Substitutions in a minibinder against a universal stress protein

The target was a universal stress protein from Comamonadaceae.

Target sequence: MYQRILVPVDGSETANKALVAALQLARESGGRVRLIHVLEELAYLTGYEQYGAYSGELITAMRDTGAKILDDALAVAQSAGVPADSLLCDKLGDRLAEAVADAAKQWKADLVVVGTHGRRGIGRVLLGSGAEQILRLAQVPVLVIRSGESASPAA

Starting binder sequence: SEELERRLVRLANKILKELRGYPQFLIEVDYDKIIIYVFIPDPNAGGKRRYIVVTVDENGKILEIIEGYEPEDDQ

Predicted structure:
Amino acid sequence: MYQRILVPVDGSETANKALVAALQLARESGGRVRLIHVLEELAYLTGYEQYGAYSGELITAMRDTGAKILDDALAVAQSAGVPADSLLCDKLGDRLAEAVADAAKQWKADLVVVGTHGRRGIGRVLLGSGAEQILRLAQVPVLVIRSGESASPAA
Amino acid sequence: SEELERRLVRLANKILKELRGYPQFLIEVDYDKIIIYVFIPDPNAGGKRRYIVVTVDENGKILEIIEGYEPEDDQ
Repeated sequence: MYQRILVPVDGSETANKALVAALQLARESGGRVRLIHVLEELAYLTGYEQYGAYSGELITAMRDTGAKILDDALAVAQSAGVPADSLLCDKLGDRLAEAVADAAKQWKADLVVVGTHGRRGIGRVLLGSGAEQILRLAQVPVLVIRSGESASPAA
Repeated sequence: SEELERRLVRLANKILKELRGYPQFLIEVDYDKIIIYVFIPDPNAGGKRRYIVVTVDENGKILEIIEGYEPEDDQ
């Protein structure tokens, strides 16, 4: 029974659908969720651009936006009656999958629930996907909630 | 439709409960189907993981099964 569910959130509809799915599962299991937000913009600031591209005020604004996203997601979890807490992942150089996997390990998550946009998987096995990287790095199951309509196939 | 999506999430949750205790799987809820990826260590394959991919519809009917081995980088 899944008791500690990690849910990355970013304010998008896709992430919100993943959150709703995770809360439904947590209610059924009697478990809890941890909501994380990863400042992905910071993943690419490990070079010399840190002095020219981002001021302290810009980084503070990114953190404030992330905190708002987490507060909104916490309110959703509270309305669903699911115990929840949050973590802002603001380390430079961390890619999304690495940050999620590290958080899952440190918190001892037993499930990660993520949202994704668009269509995937037809004719292809999970090479290079973020969800596959999380699975490999964190060694916990991953539930992926895909949002959006299937693209019309070319006739 | 939101109703189809809710049905698929409910089915995915049922599958998650049935796979409880096995850490090497990923479930993807797509628009009208669920795709289950199971990665199985195979000690006879030199460290490669075997994979099984099962696609089911919203009623749990199996639409497709794909099997294979993933590449490994270790020696």

All structures and outcomes below reflect computational predictions, not laboratory measurements.

The first mutant, E5K with F25Y, was predicted to weaken binding. In the binder's first helix, E5 had formed a salt bridge with target K17, whereas K5 put two positive charges together. On the first strand, Y25 still lay against target P141 and gained a hydrogen bond to target Y2, but lost the backbone hydrogen bond to target V142. Either substitution could have been responsible, and the starting design remained the incumbent.

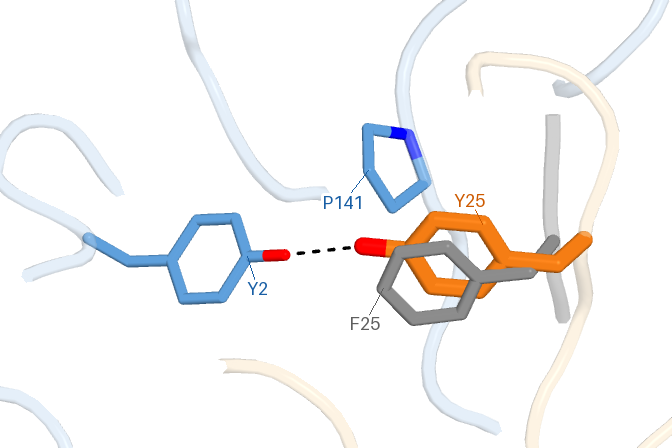
F25Y near target Y2 and P141, with the old side chain in gray, the new one in orange and target residues in blue. Dashes in these pictures mark polar contacts in a single prediction; the text goes by what most predictions agree on, which may be fewer bonds.

Relative to the incumbent, V9P was predicted to disfavor complex formation. Binder V9 had rested on target A21, but proline made no stable contact, and the salt bridge from binder E5 to target K17 also disappeared. Proline lacks a backbone amide hydrogen and may have distorted the helix.

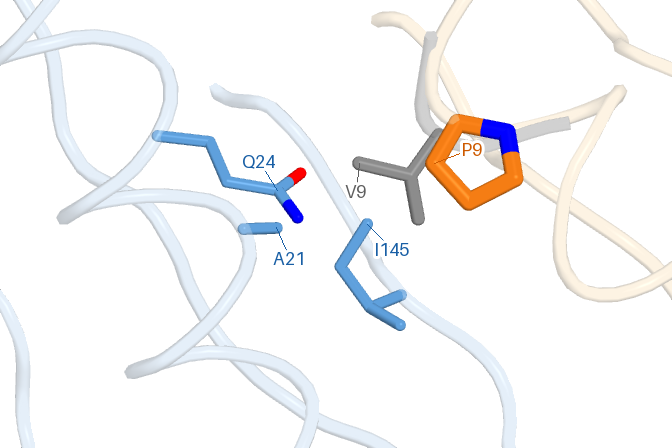
V9P with target A21, Q24 and I145.

With V9T and L19I in the first helix, expected affinity was much lower. The binder could no longer be placed reliably on the target. Threonine may have been too polar for the contact with target A21, but the substitution of L19, which had only grazed target Y2, could also have contributed.

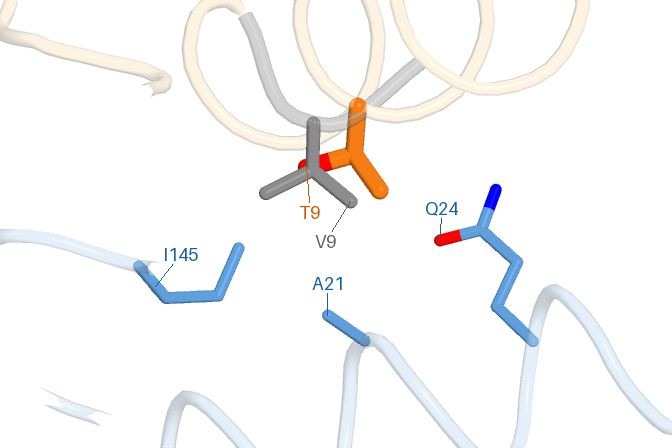
V9T with target A21, Q24 and I145.

R20E with F25N weakened modelled binding. Binder loop residue R20 had packed against target M1, which glutamate scarcely reached. N25 preserved the contacts with target P141 and V142, though with less nonpolar surface to offer. Salt bridges from binder K17 to target E28 and from binder D30 to target R146 were lost. Neither substitution could be singled out.

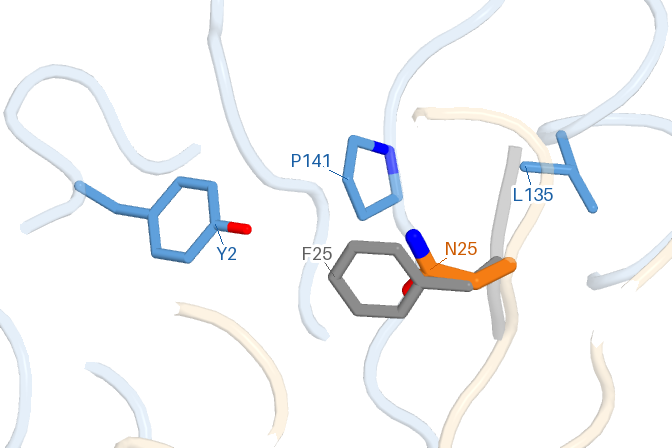
F25N with target Y2, L135 and P141.

Compared with the incumbent, R20Q with K33A seemed to leave predicted complex formation unaffected. Q20 stayed against target M1 and hydrogen-bonded to its backbone, while A33 removed a positive loop charge from beside target R119. Although both changes looked chemically reasonable, neither was retained.

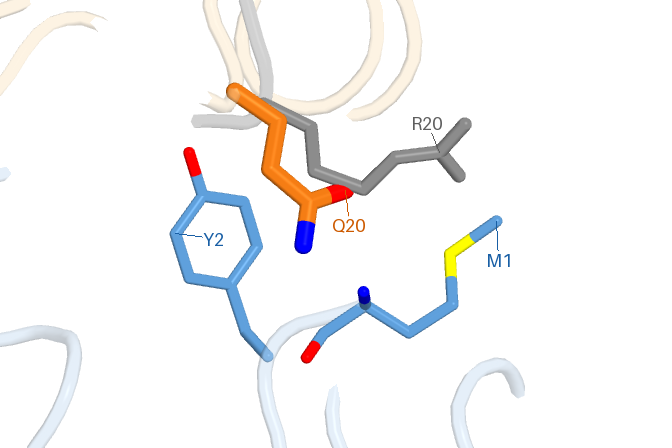
R20Q with target M1 and Y2.

Once P23K was in the sequence, predicted affinity was higher, and this mutant became the incumbent. Like proline, lysine in this loop only brushed target L135, Q139, V140 and P141. Binder K33 no longer lay near the like charge of target R119, but binder R20 lost its packing against target M1, and binder D30 its salt bridge with target R146. The contacts did not explain the gain; a more flexible loop was one possibility.

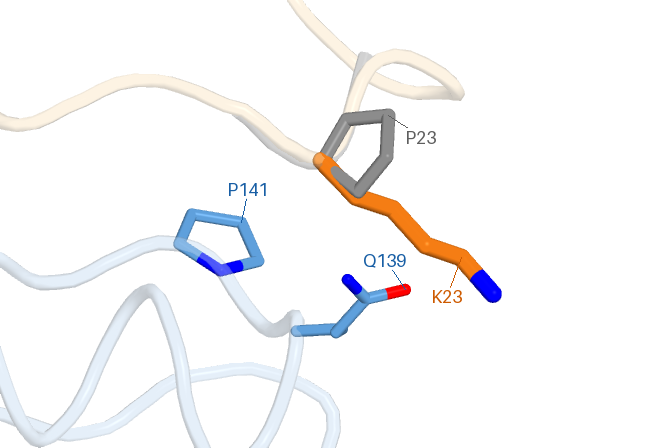
P23K with target Q139 and P141.

V9I with I34K improved predicted binding, and both were carried forward. Where valine had engaged only target A21, the larger isoleucine also reached Q24 and L25 on the same helix. Binder R6 gained packing and a backbone hydrogen bond with target Q24, although binder Y37 and F39 lost contact with target L126 and L135, respectively. Position 34, on the second strand, made no stable target contact before or after. Fuller hydrophobic packing by I9 was thus a plausible cause, though it was not tested alone.

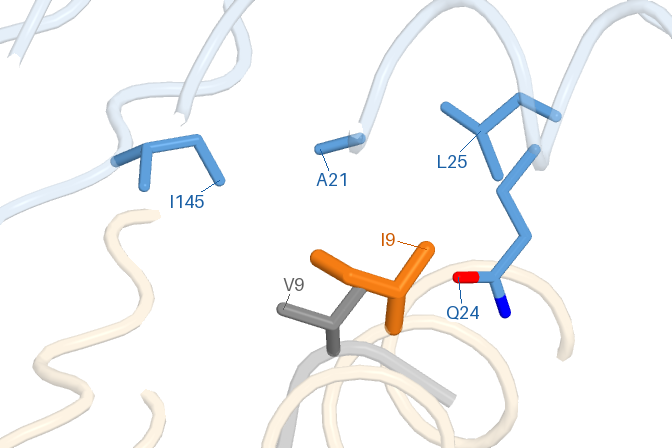
V9I with target A21, Q24, L25 and I145.

Relative to this new incumbent, N13R left modelled complex formation essentially unaffected. In the first helix, N13 had touched target L25 and hydrogen-bonded to target E28. Arginine packed against both and formed a salt bridge with the glutamate. Trading one polar interaction for another may have yielded little, and the incumbent stood.

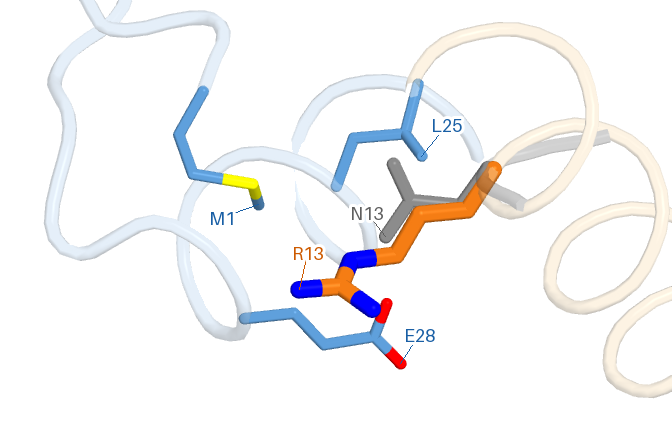
N13R with target M1, L25 and E28.

With N13R and V53I together, expected affinity was about the same. R13 again paired with target E28, while position 53, on the binder's third strand, made no lasting target contact as either valine or isoleucine.

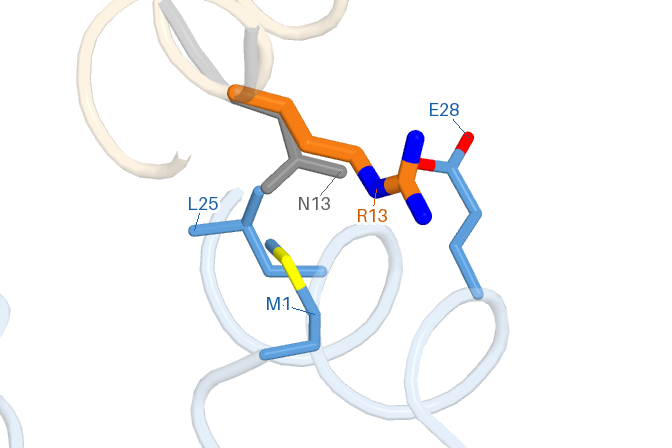
N13R beside target M1, L25 and E28.

N13R with N59D had no appreciable effect on predicted binding. The salt bridge to target E28 recurred, and D59 added a negative charge at a binder loop position that engaged the target in neither form.

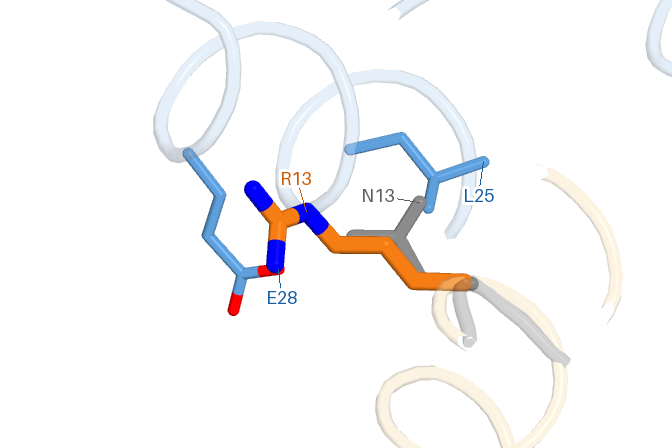
N13R with target L25 and E28.

Against the incumbent, V29W was predicted to strongly disfavor complex formation. On the first strand, tryptophan kept valine's backbone hydrogen bonds to target V144 and R146 and its packing against target I145. The losses lay in the binder's helix, where R6 let go of target Q24 and I9 of target L25. This suggested that the bulky indole had pushed the helix away from its site.

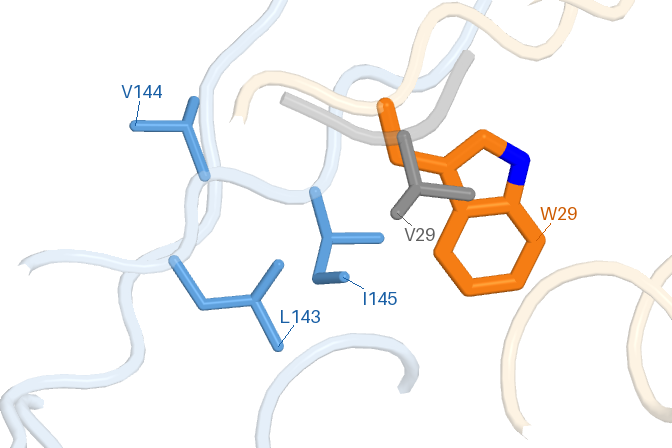
V29W with target L143, V144 and I145.

After V53I and P71V were introduced, computed affinity was essentially unchanged. Neither strand position 53 nor loop position 71 held a stable target contact before or after. Binder L26 and F39 reached target L127, and binder E28 formed a salt bridge with target R120, without evident benefit.

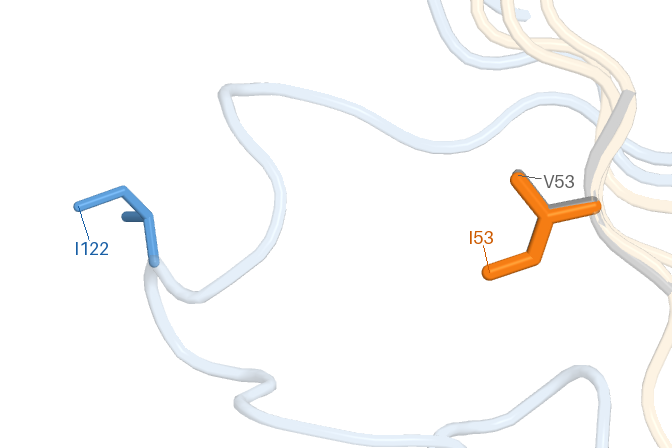
V53I with target I122.

P71V alone had no clear effect on modelled binding. Valine, like proline, found no steady partner on the target, although binder R20 regained its contact with target M1.

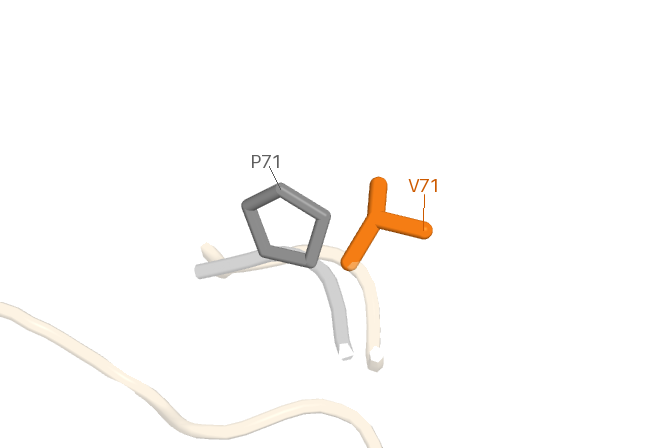
P71V, with no target residue close enough to be drawn.

Relative to the incumbent, V53I alone appeared to leave predicted complex formation unaffected. The extra carbon created no stable target contact, and both β-branched residues generally suit a strand.

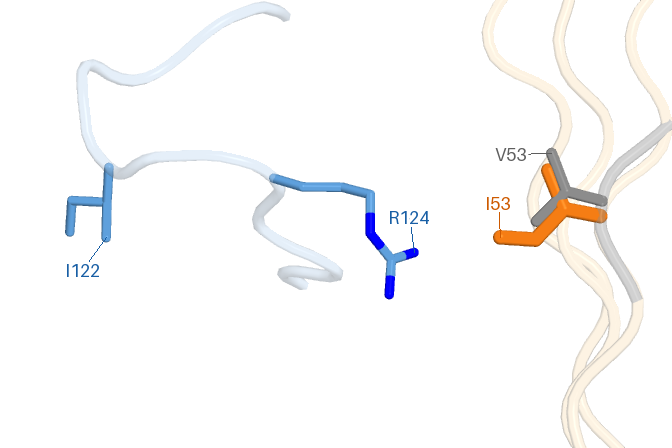
V53I with target I122 and R124.

With N13R and K33E in place, expected affinity stayed about level. R13 formed its usual salt bridge with target E28. Binder K33 had only skimmed target R120, and E33, despite its complementary charge, made no stable contact. Target R120 instead engaged binder E28 and Y37, with no net gain.

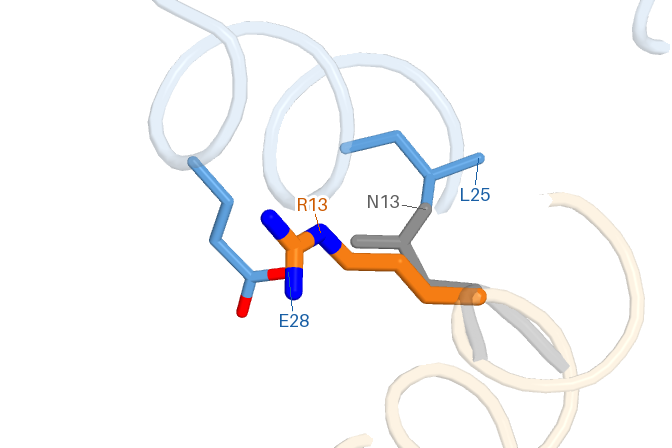
N13R beside target L25 and E28.

E64K was predicted to have no real effect on binding. Neither residue at this fourth-strand position engaged the target, which probably explained why the charge reversal was tolerated.

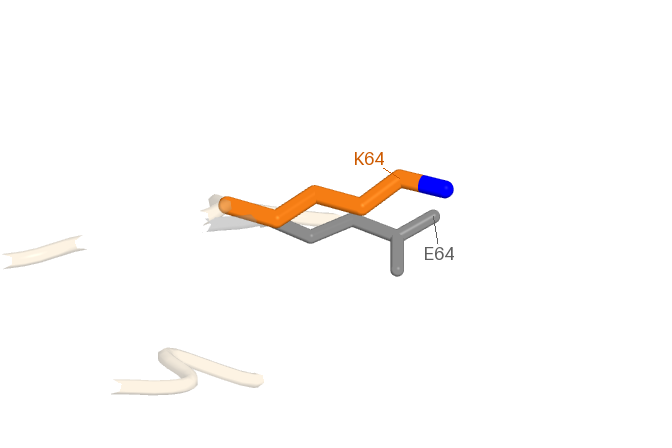
E64K, with no target residue near enough to be shown.

Compared with the incumbent, N59D with P71V left computed complex formation much as it was. Both binder loop positions lacked persistent target contacts before and after substitution.

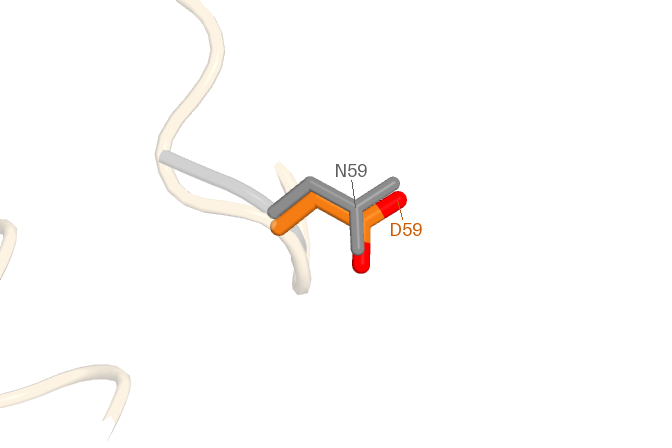
N59D, with no target residue close enough to be drawn.

Once V53I and L63V were in the sequence, predicted affinity was about the same. I53 made only glancing contact with target V125, and position 63, on the fourth strand, had no steady contact in either form. The incumbent still carried only P23K, V9I and I34K.

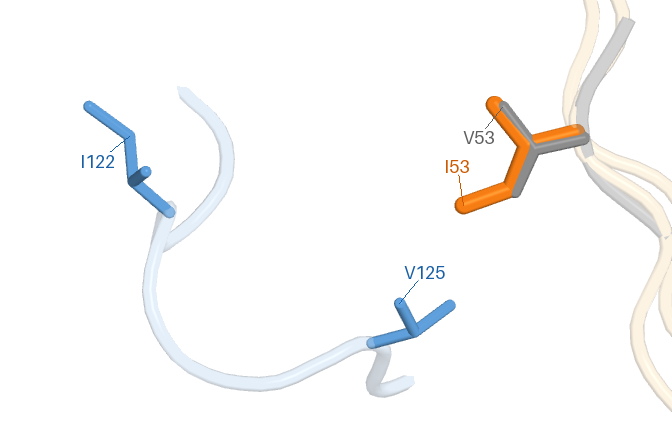
V53I with target I122 and V125.

N13R with I52T improved predicted binding, and both were retained. R13 replaced asparagine's hydrogen bond to target E28 with a salt bridge and packed against target M1, L25 and E28. Position 52, on the third strand, made no stable target contact as either residue. Elsewhere, binder R49 packed against target E132, and binder L26 and F39 against target L127, though the L127 contacts had appeared before without benefit. Because N13R alone had been neutral, I52T probably contributed indirectly, either by itself or in concert with R13.

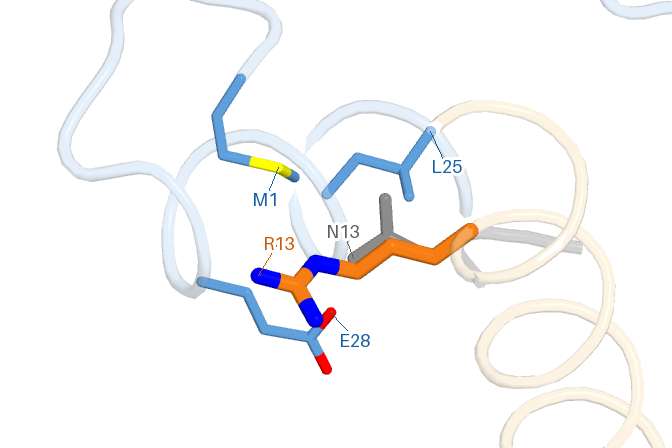
N13R near target M1, L25 and E28.

This last mutant, carrying V9I, N13R, P23K, I34K and I52T, was the best design overall. It was predicted to bind far better than the starting design, with a confidently modelled interface.

Final binder sequence: SEELERRLIRLARKILKELRGYKQFLIEVDYDKKIIYVFIPDPNAGGKRRYTVVTVDENGKILEIIEGYEPEDDQ

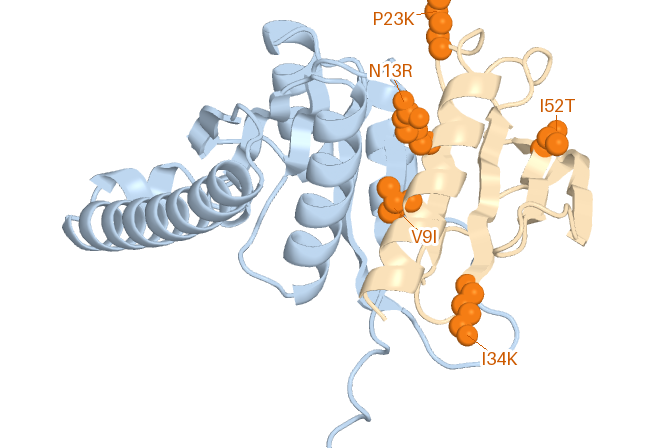
The final complex, with the target in pale blue, the binder in pale orange and side chains that differ from the start as orange spheres.

Taken together, the predictions favored a binder that paired one strand with the target's strand and laid a helix alongside. Binder F25, I27, V29 and Y31 made backbone hydrogen bonds along target V142 to R146. Hydrophobic side chains at binder positions 25, 26, 27 and 29 covered target P141 to I145, with L26 also reaching target L127, A131 and L135, and acidic binder E28 paired with target R146. In the helix, the favored arrangement was an acid at position 5 facing target K17, isoleucine at 9 against target A21, Q24 and L25, leucine at 16 against target Y2 and L111, and arginine or asparagine at 13 facing target E28. Aromatic binder residues F39, Y51 and Y69 covered the target's L126 and L127 patch, while binder R49 supplied a positive charge for target E132.

The predictions also preferred lysine to proline at binder position 23, whereas most substitutions at positions lacking target contacts made little difference. They argued against proline at position 9 and, strongly, against tryptophan at position 29. The pairs E5K with F25Y, R20E with F25N, and especially V9T with L19I were also disfavored, although the share of each substitution remained unresolved.